# Fitting a helical minibinder to a HicB antitoxin

How can a helical protein fit a surface that mixes greasy side chains, charged groups and exposed backbone? Covering hydrophobic groups is generally favorable, but a polar group that loses its water needs a new partner. This site, on a type II toxin-antitoxin system HicB family antitoxin from Bacillota, poses that problem across its strands, loops and helices.

Target sequence: MKKVYPVIIYKKEANEEYHVVYVPDLDKTTQGEDIVECIEMARDLIGITLVGLEEDNKAIPEPFTNNNLYAFNDEGFEVEFKTIVDIDVELYKKRLQNRSVKKTLTIPYYLNEAAEKEGINFSQLLQEALKDKLQLQ

Starting minibinder, 94 residues: SRLLQEYRQLFHMMLQIDPDNPDAVLEKIDELLEEFAPDNELVKEALEEAKENVEELKEFLEETDDSYFPRFFDRVNHAAGKFFRRIIEVMANQ

Backbone model:
């Protein structure tokens, strides 16, 4: 599934390192040091937002429907330019699924000591147990 | 204006929030509340909303596995977006 959203990139002030990047239909902001980074950060913001909404069984906002584009006068934020950013939601979702996540767990002391003596890889054991429980390969 | 410069600074602090020290943002909000809120109800509302949203981010960190930072930063982007809209509202009514 491919999506497009309008993105507004604002000028940075002389004392600021970052541009403000706003996605009106998602009502979210991010930042970038230069225009290339702004576009990359906007794509990432859109991707994680849409994946998160899908995971939460929430509706994905339609692009070009937020009247906030007309409510954003440049009251303290001057527009550098406006653009349209695309995202392949399924490809972005696959990139997220291939990353490792950290889990902080508490286990009884005696189990920890015994497992360490045996040289057990906690991460690998947990992954194997989860795959078995979830009936995955 | 001085208020706008402080708002821009706070906005950037929110976007760059340190997951290990979110209190720095809350302290800045409290400073601005003490200085600007007594004279302006819109400023008070904007800063109190920002404070609530940052407190929710802090609670999210305490309740969520630290390894799922993309969901944390998605919430940061949301909180900052809401504050961005409040900045525009306040400045338009100055």
């Amino acid at each position: 599934m491919k999506k497009v959203y309008p993105v507004i990139i604002y000028k940075k002030e002389a004392n600021e390192e970052y541009h403000v990047v706003y996605v009106p239909d998602l009502d979210k902001t991010t930042q970038g040091e230069d225009i290339v980074e702004c576009i990359e950060m906007a794509r990432d913001l859109i991707g994680i937002t849409l994946v998160g909404l899908e995971e939460d069984n929430k509706a994905i906002p339609e692009p070009f429907t937020n009247n906030n584009l007309y409510a954003f006068n440049d009251e303290g934020f001057e527009v550098e330019f406006k653009t349209i950013v695309d995202i392949d939601v399924e490809l972005y979702k696959k990139r997220l699924q291939n990353r490792s996540v950290k889990k902080t767990l508490t286990i009884p002391y005696y189990l920890n000591e015994a497992a360490e003596k045996e040289g057990i890889n906690f991460s690998q054991l947990l992954q194997e147990a989860l795959k078995d429980k979830l009936q995955l390969q | 204006s001085r208020l706008l410069q402080e708002y821009r600074q706070l906005f950037h602090m929110m976007l760059q929030i340190d997951p290990d020290n979110p209190d720095a943002v809350l302290e800045k909000i409290d400073e601005l509340l003490e200085e600007f809120a007594p004279d302006n109800e819109l400023v008070k509302e904007a800063l109190e909303e920002a404070k609530e949203n940052v407190e929710e981010l802090k609670e999210f960190l305490e309740e969520t596995d630290d390894s799922y930072f993309p969901r944390f930063f998605d919430r940061v982007n949301h909180a900052a977006g809401k504050f961005f809209r409040r900045i525009i509202e306040v400045m338009a009514n100055q």

All structures and binding outcomes here are computed predictions, and none comes from an experiment. The binder meets the target mainly through its first and fourth helices. Each variant makes one replacement in the working design, the best sequence so far, and is compared with it. Only improvements carry forward.

## 1. F84K

Binder Phe84, on the fourth helix, sits among target Tyr10, Val20, Tyr22, Thr29, Phe72 and Phe77. What happens when F84K puts lysine there?

The modelled interaction gets much weaker. No reliable bound arrangement emerges, so the lysine's contacts are unknown. The likely cost is placing a charge in a largely hydrophobic pocket.

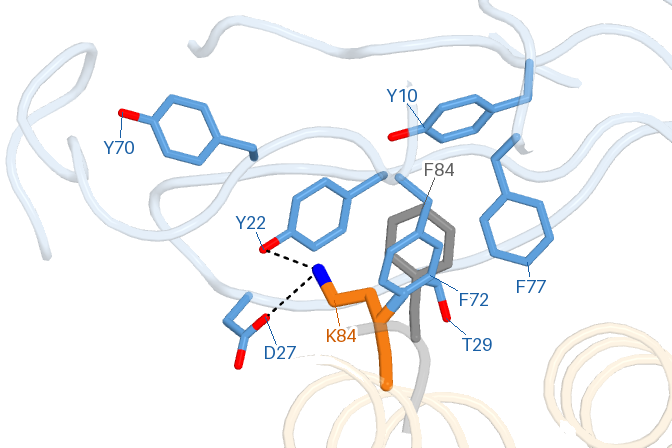
F84K, with the old side chain gray, the new one orange, and target residues including Tyr10, Tyr22, Phe72 and Phe77 blue. In every panel, a dashed line is a polar contact in that particular model; the discussion ignores those that don't recur across predictions.

## 2. R8V

On the first helix, binder Arg8 forms a salt bridge with target Glu16, hydrogen-bonds to the Gly76 backbone and lies against Glu13 and Phe77. How does the short, branched valine of R8V compare?

It weakens the modelled interaction and leaves the binder's placement uncertain. Valine has neither arginine's reach nor its charged tip, and both probably matter for engaging these target loops.

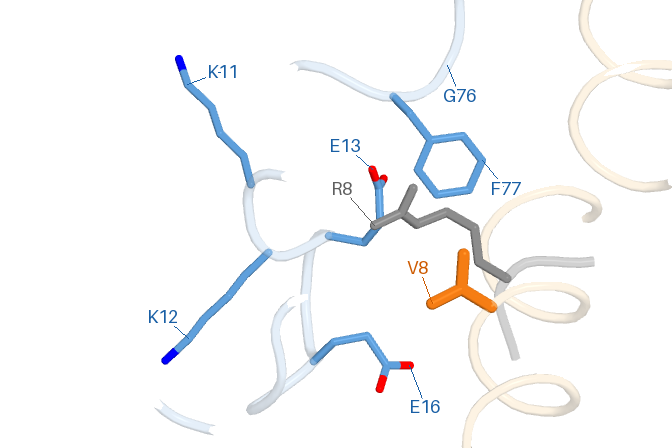
R8V near target Glu13, Glu16, Gly76 and Phe77.

## 3. N77S

Binder Asn77, on the fourth helix, touches target Thr29 and Leu45 and shares a backbone-to-backbone hydrogen bond with Thr29. What does shortening it through N77S do?

The modelled interaction gets stronger, and N77S joins the working design. Serine keeps the backbone bond, adds another hydrogen bond to the Thr29 backbone and touches target Lys28 and Leu45. Binder Phe73 also gains contact with target Thr30, Met41 and Asp44. In this sequence, the smaller residue may help the helix settle against the strand.

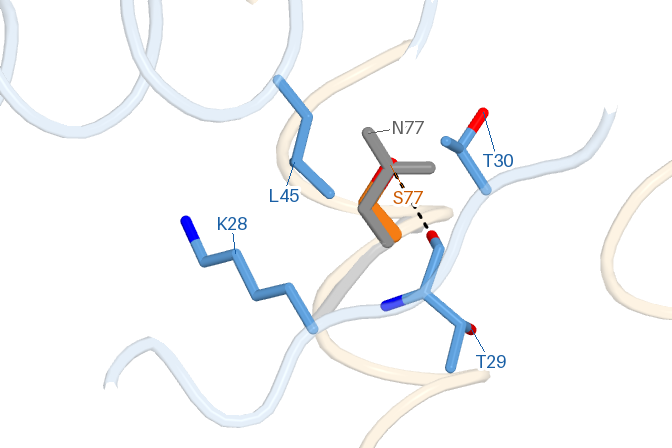
N77S beside target Lys28, Thr29, Thr30 and Leu45.

## 4. A80L

One helical turn along, binder Ala80 only grazes target Thr29. How does the interface respond to the larger hydrophobic side chain of A80L?

A far weaker modelled interaction results, with no dependable picture of the complex. A light contact need not mean spare room, and leucine probably crowds the target strand.

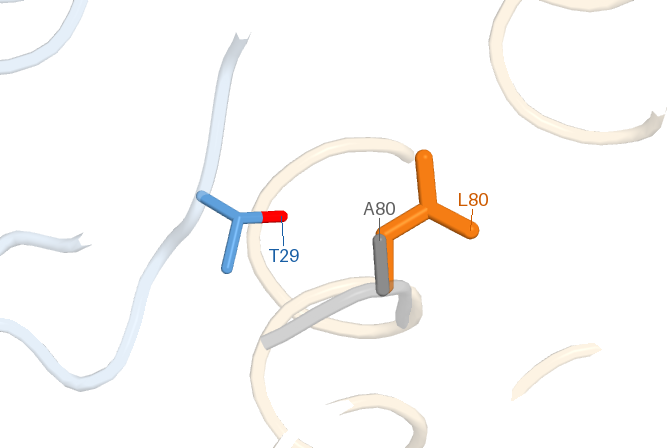
A80L next to target Thr29.

## 5. L15T

Binder Leu15, on the first helix, rests on target strand residues Thr30 and Gln31. Both are polar, so what comes of giving them a polar neighbor with L15T?

The modelled interaction weakens. Threonine touches Gln31 and hydrogen-bonds to it, but no longer reaches Thr30. The new bond apparently does not repay the loss of leucine's broader packing.

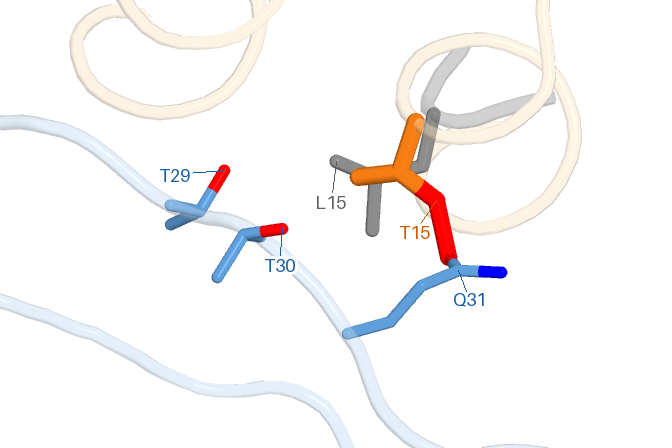
L15T with target Thr29, Thr30 and Gln31.

## 6. R8G

Binder Arg8 still links target Glu13 and Glu16 with Gly76 and Phe77. What follows when R8G removes its side chain altogether?

This variant has a weaker modelled interaction. Glycine makes no lasting contact with the target, and binder Gln16 loses touch with target Tyr18. Glycine can destabilize a helix, but since valine also does worse here, the loss of arginine's contacts is the simpler explanation.

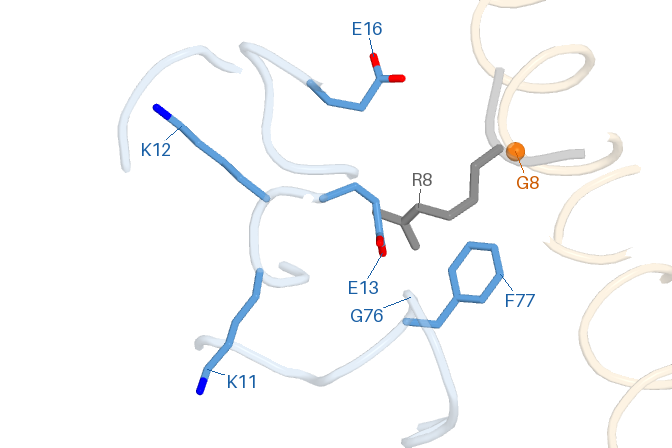
R8G near target Glu13, Glu16, Gly76 and Phe77.

## 7. F84L

In the working design, binder Phe84 contacts target Tyr10, Tyr22, Thr29 and Phe77. What is the effect of F84L, which stays hydrophobic but drops the ring?

The modelled interaction is about as strong as before, so phenylalanine stays. Leucine reaches only Tyr22 and Phe77, while a salt bridge appears between binder Arg71 and target Asp56. Set beside the lysine variant, this suggests that hydrophobic character matters more here than aromaticity.

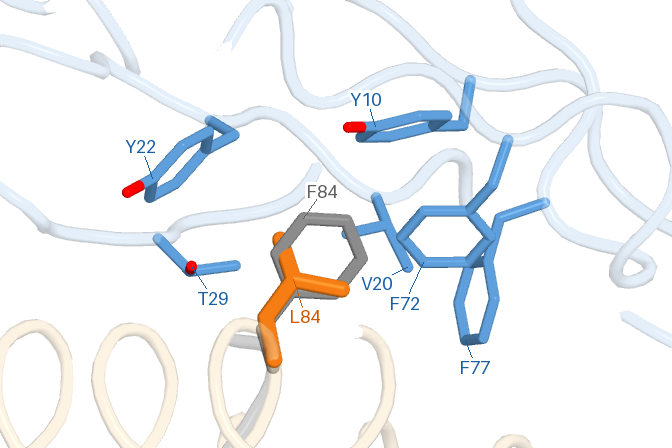
F84L among target Tyr10, Val20, Tyr22, Phe72 and Phe77.

## 8. F11Y

Binder Phe11, on the first helix, lies against target Val20, Thr29 and Phe77. What difference does the added hydroxyl of F11Y make?

It makes the modelled interaction weaker. Tyrosine keeps the Val20 and Thr29 contacts and hydrogen-bonds to Thr29 and the Thr30 backbone, but loses Phe77. Burying the hydroxyl and accommodating its extra length may cost more than those bonds return.

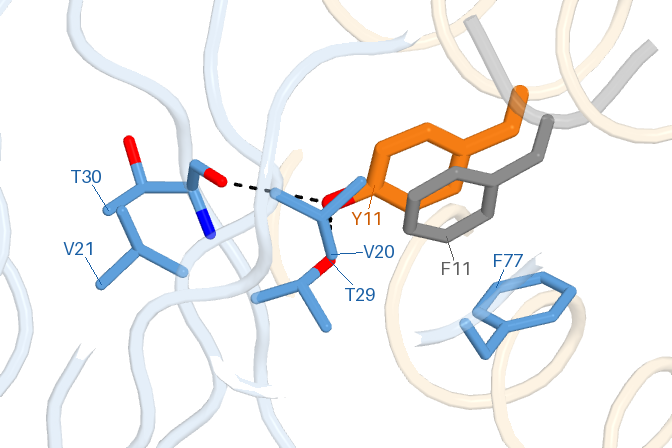
F11Y beside target Val20, Thr29, Thr30 and Phe77.

## 9. G81D

Binder Gly81, on the fourth helix, hydrogen-bonds through its backbone to target Thr29. How does the design fare when G81D adds an acidic side chain?

The modelled interaction becomes much weaker, and the binder cannot be placed with confidence. The helix probably passes too close to the strand to fit aspartate, and nearby target Asp27 may also repel the charge.

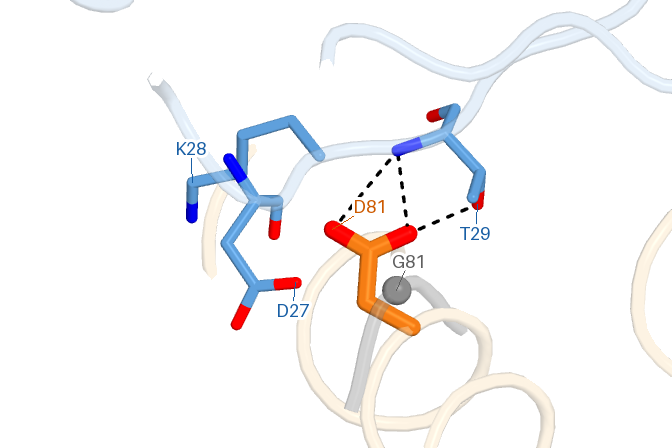
G81D with target Asp27, Lys28 and Thr29.

## 10. H78E

Binder His78, on the same helix, now only brushes target Asp27 and Lys28. With an acid and a base both nearby, which way does H78E move the prediction?

The modelled interaction strengthens, and the working design takes on H78E. Glutamate lies against Lys28, which binder Ser77 stops touching. Attraction to the positive lysine is a plausible reason, although this variant shows no salt bridge between the two.

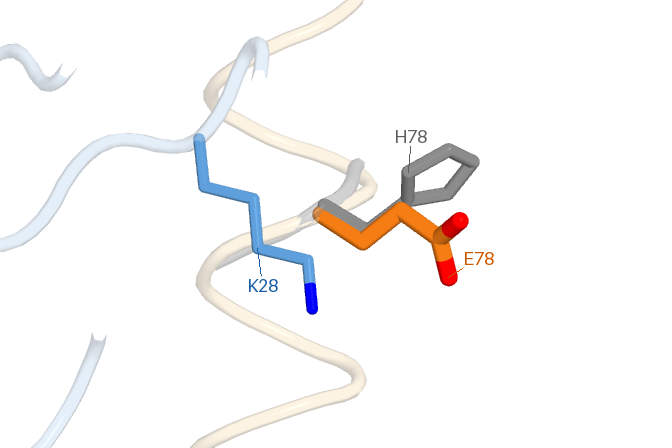
H78E next to target Lys28.

## 11. F69S

Near the start of the fourth helix, binder Phe69 leans on target loop residue Arg99. What happens when F69S exchanges its ring for a small polar group?

Little changes in the strength of the modelled interaction, and Phe69 is retained. Serine has no persistent target partner, while binder Gln16 gains a hydrogen bond to target Gln31. The ring's contact with Arg99 seems to contribute little.

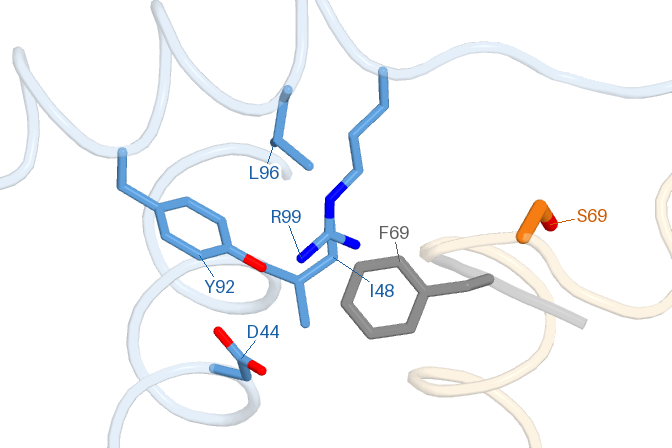
F69S near target Ile48, Tyr92, Leu96 and Arg99.

## 12. F11L

Binder Phe11 currently touches target Val20 and Thr29. How does this patch take the smaller, nonaromatic side chain of F11L?

The result is a stronger modelled interaction, and F11L is carried forward. Leucine contacts target Val20 and Phe77. Around target Thr29, binder Leu15 and Ala80 gain contact, while binder Phe84 loses its contact and Gly81 its hydrogen bond. Leucine may let both helices seat more comfortably than either aromatic residue does.

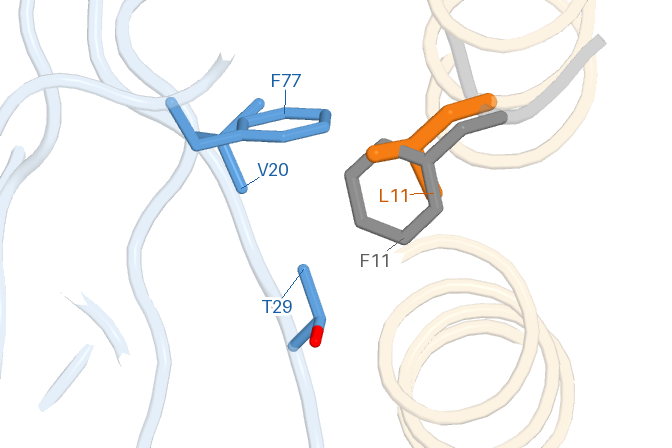
F11L with target Val20, Thr29 and Phe77.

## 13. D74W

Binder Asp74, on the fourth helix, forms a salt bridge with target Lys28 and touches Ile48. What comes of trading its charge for a broad ring in D74W?

The modelled interaction gets weaker. Tryptophan spreads over target Lys28, Ile48, Thr49 and Gly52 and hydrogen-bonds to Thr49, while binder Glu78 takes over the salt bridge. These contacts do not readily explain the decline, though a compact acid may simply fit better beside the lysine.

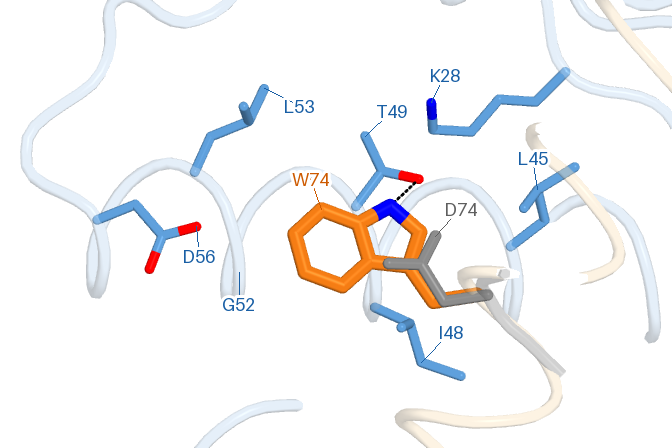
D74W beside target Lys28, Ile48, Thr49 and Gly52.

## 14. K82H

Binder Lys82, further along that helix, makes only glancing contact with target Asp27. Does it matter if K82H substitutes the shorter, mostly neutral histidine?

The modelled interaction holds roughly steady, so lysine remains. Histidine is just as loosely associated with Asp27, which suggests that this position lies at the margin of the interface.

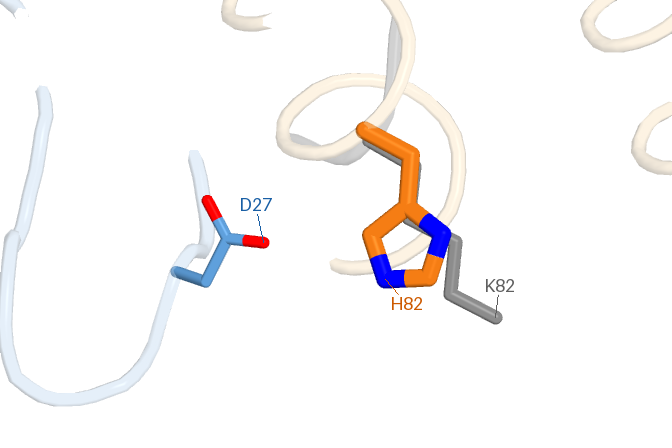
K82H near target Asp27.

## 15. R85W

Binder Arg85, also on the fourth helix, lies against target Tyr22 and forms a salt bridge with Asp27. Given the aromatic residues nearby, how does R85W perform?

The modelled interaction weakens sharply. Tryptophan leaves both partners and touches target Leu69 instead, and binder Phe73 loses contact with target Ile48. Arginine probably suits this spot because it can pack against a ring and pair with an acid at once.

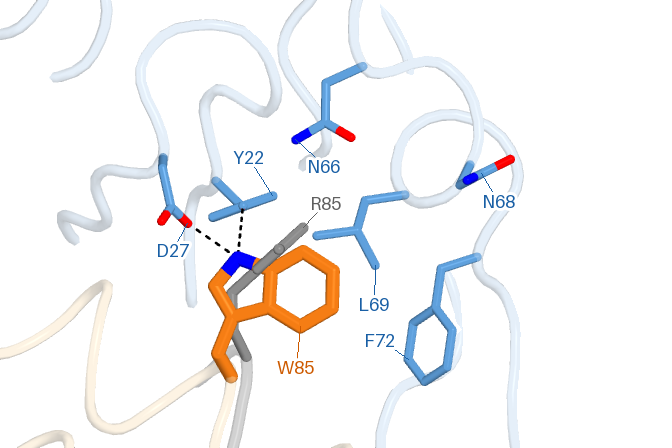
R85W with target Tyr22, Asp27, Leu69 and Phe72.

## 16. F84A

Binder Phe84 now nestles among target Tyr10, Val20, Tyr22, Phe72 and Phe77. What happens when F84A trims it to a methyl group?

The modelled interaction loses strength. Alanine only skims target Thr29 and Phe77, presumably leaving the pocket underfilled. Together with the lysine and leucine variants, this points to a need for both nonpolar character and sufficient bulk.

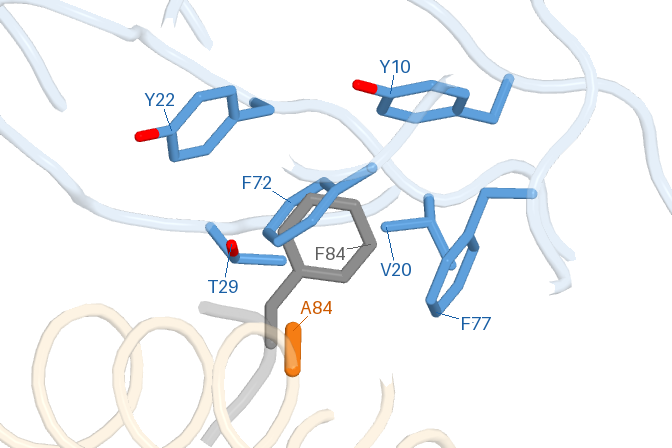
F84A among target Tyr10, Val20, Tyr22, Thr29, Phe72 and Phe77.

## 17. H12L

Binder His12, on the first helix, touches target Glu16 and Tyr18 and hydrogen-bonds to the glutamate. What does the nonpolar replacement H12L do?

It leaves the modelled interaction essentially level, and histidine is kept. Leucine touches only Glu16, while binder Arg8 adds packing against that residue and binder Gln16 meets target Gln31. Either the hydrogen bond is worth little or these adjustments offset its loss.

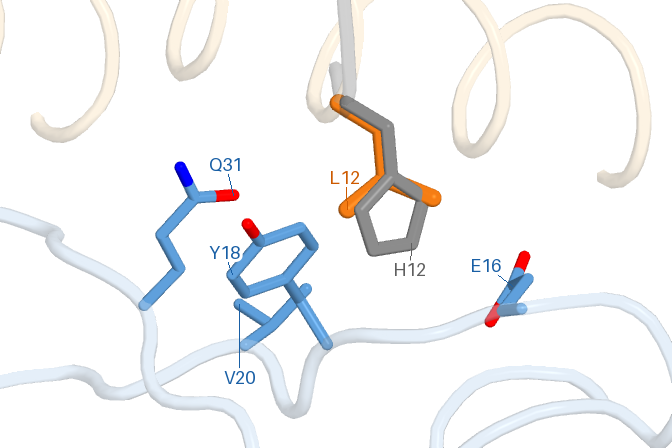
H12L near target Glu16, Tyr18, Val20 and Gln31.

## 18. A80L

With H78E and F11L in place, binder Ala80 rests directly on target Thr29. How does A80L behave in this setting?

Once again the modelled interaction is much weaker. Leucine scarcely meets Thr29, and contacts on the first helix rearrange: new ones form, but binder Leu11 loses target Phe77 and binder His12 loses target Glu16. The extra bulk seems to push the binder out of position.

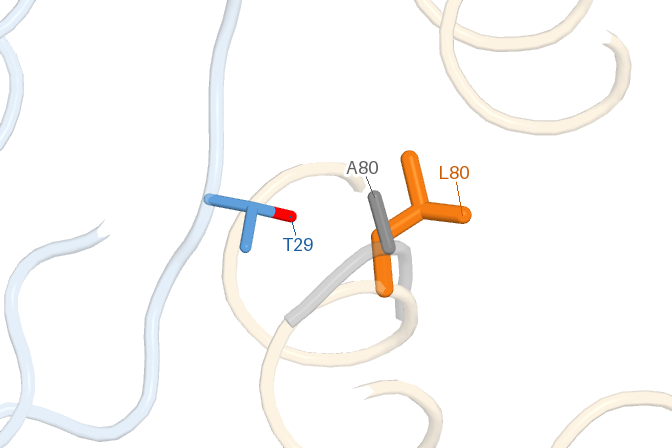
A80L beside target Thr29.

## 19. S77N

Binder Ser77 hydrogen-bonds to the backbone of target Thr29 and touches Leu45. What happens when S77N restores the starting asparagine?

The modelled interaction is about unchanged, so serine stays. Asparagine keeps the backbone-to-backbone bond and touches target Lys28, Thr29 and Leu45, while binder Phe73 loses target Thr30. Serine's earlier advantage appears to depend on the surrounding sequence, and the contacts do not show why.

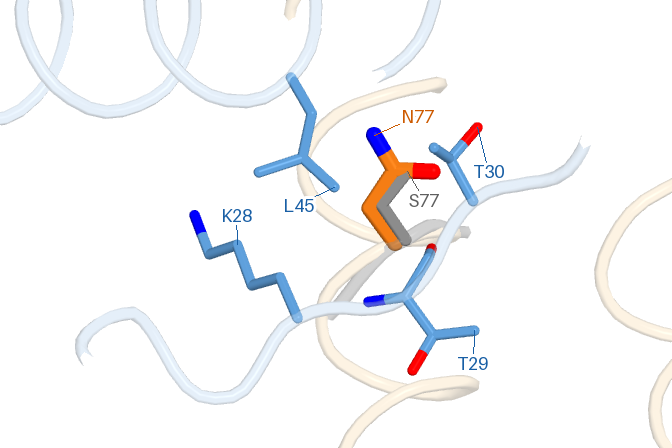
S77N with target Lys28, Thr29, Thr30 and Leu45.

## What this target wants from a binder

The best design of the series carries N77S, H78E and F11L. Its modelled interaction is much stronger than that of the starting design, and its interface is predicted with confidence.

Final sequence: SRLLQEYRQLLHMMLQIDPDNPDAVLEKIDELLEEFAPDNELVKEALEEAKENVEELKEFLEETDDSYFPRFFDRVSEAAGKFFRRIIEVMANQ

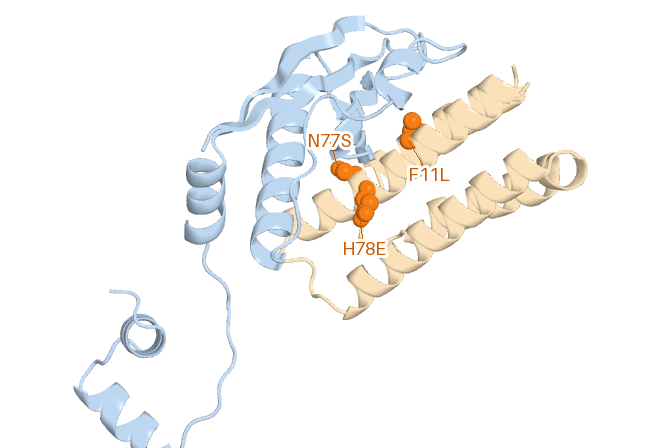
The final complex, with the target pale blue, the binder pale orange and the side chains that differ from the start as orange spheres.

The predictions favor a hydrophobic center with well-matched side chain sizes. Binder position 84 needs a substantial nonpolar residue, phenylalanine or leucine, for the pocket around target Tyr22 and Phe77. Leucine is preferred over the aromatic residues tried at binder position 11, and over threonine at 15. Binder Phe73, Ile87 and Ile88 add packing, though no variant tests them.

Around that center, the models favor complementary charges: binder Arg8 for target Glu16, binder Arg85 for target Asp27, and binder Asp74 and Glu78 beside target Lys28. Where the fourth helix passes target Thr29, they favor small residues, with alanine at 80 and glycine at 81. Serine at 77 is at least as good as asparagine, and binder positions 12, 69 and 82 tolerate the replacements tried.

The predictions argue against charging or emptying the pocket, adding bulk at binder positions 80 and 81, and exchanging salt-bridging residues for hydrophobic ones. An added hydrogen bond or a wider contact does not by itself bring stronger predicted binding.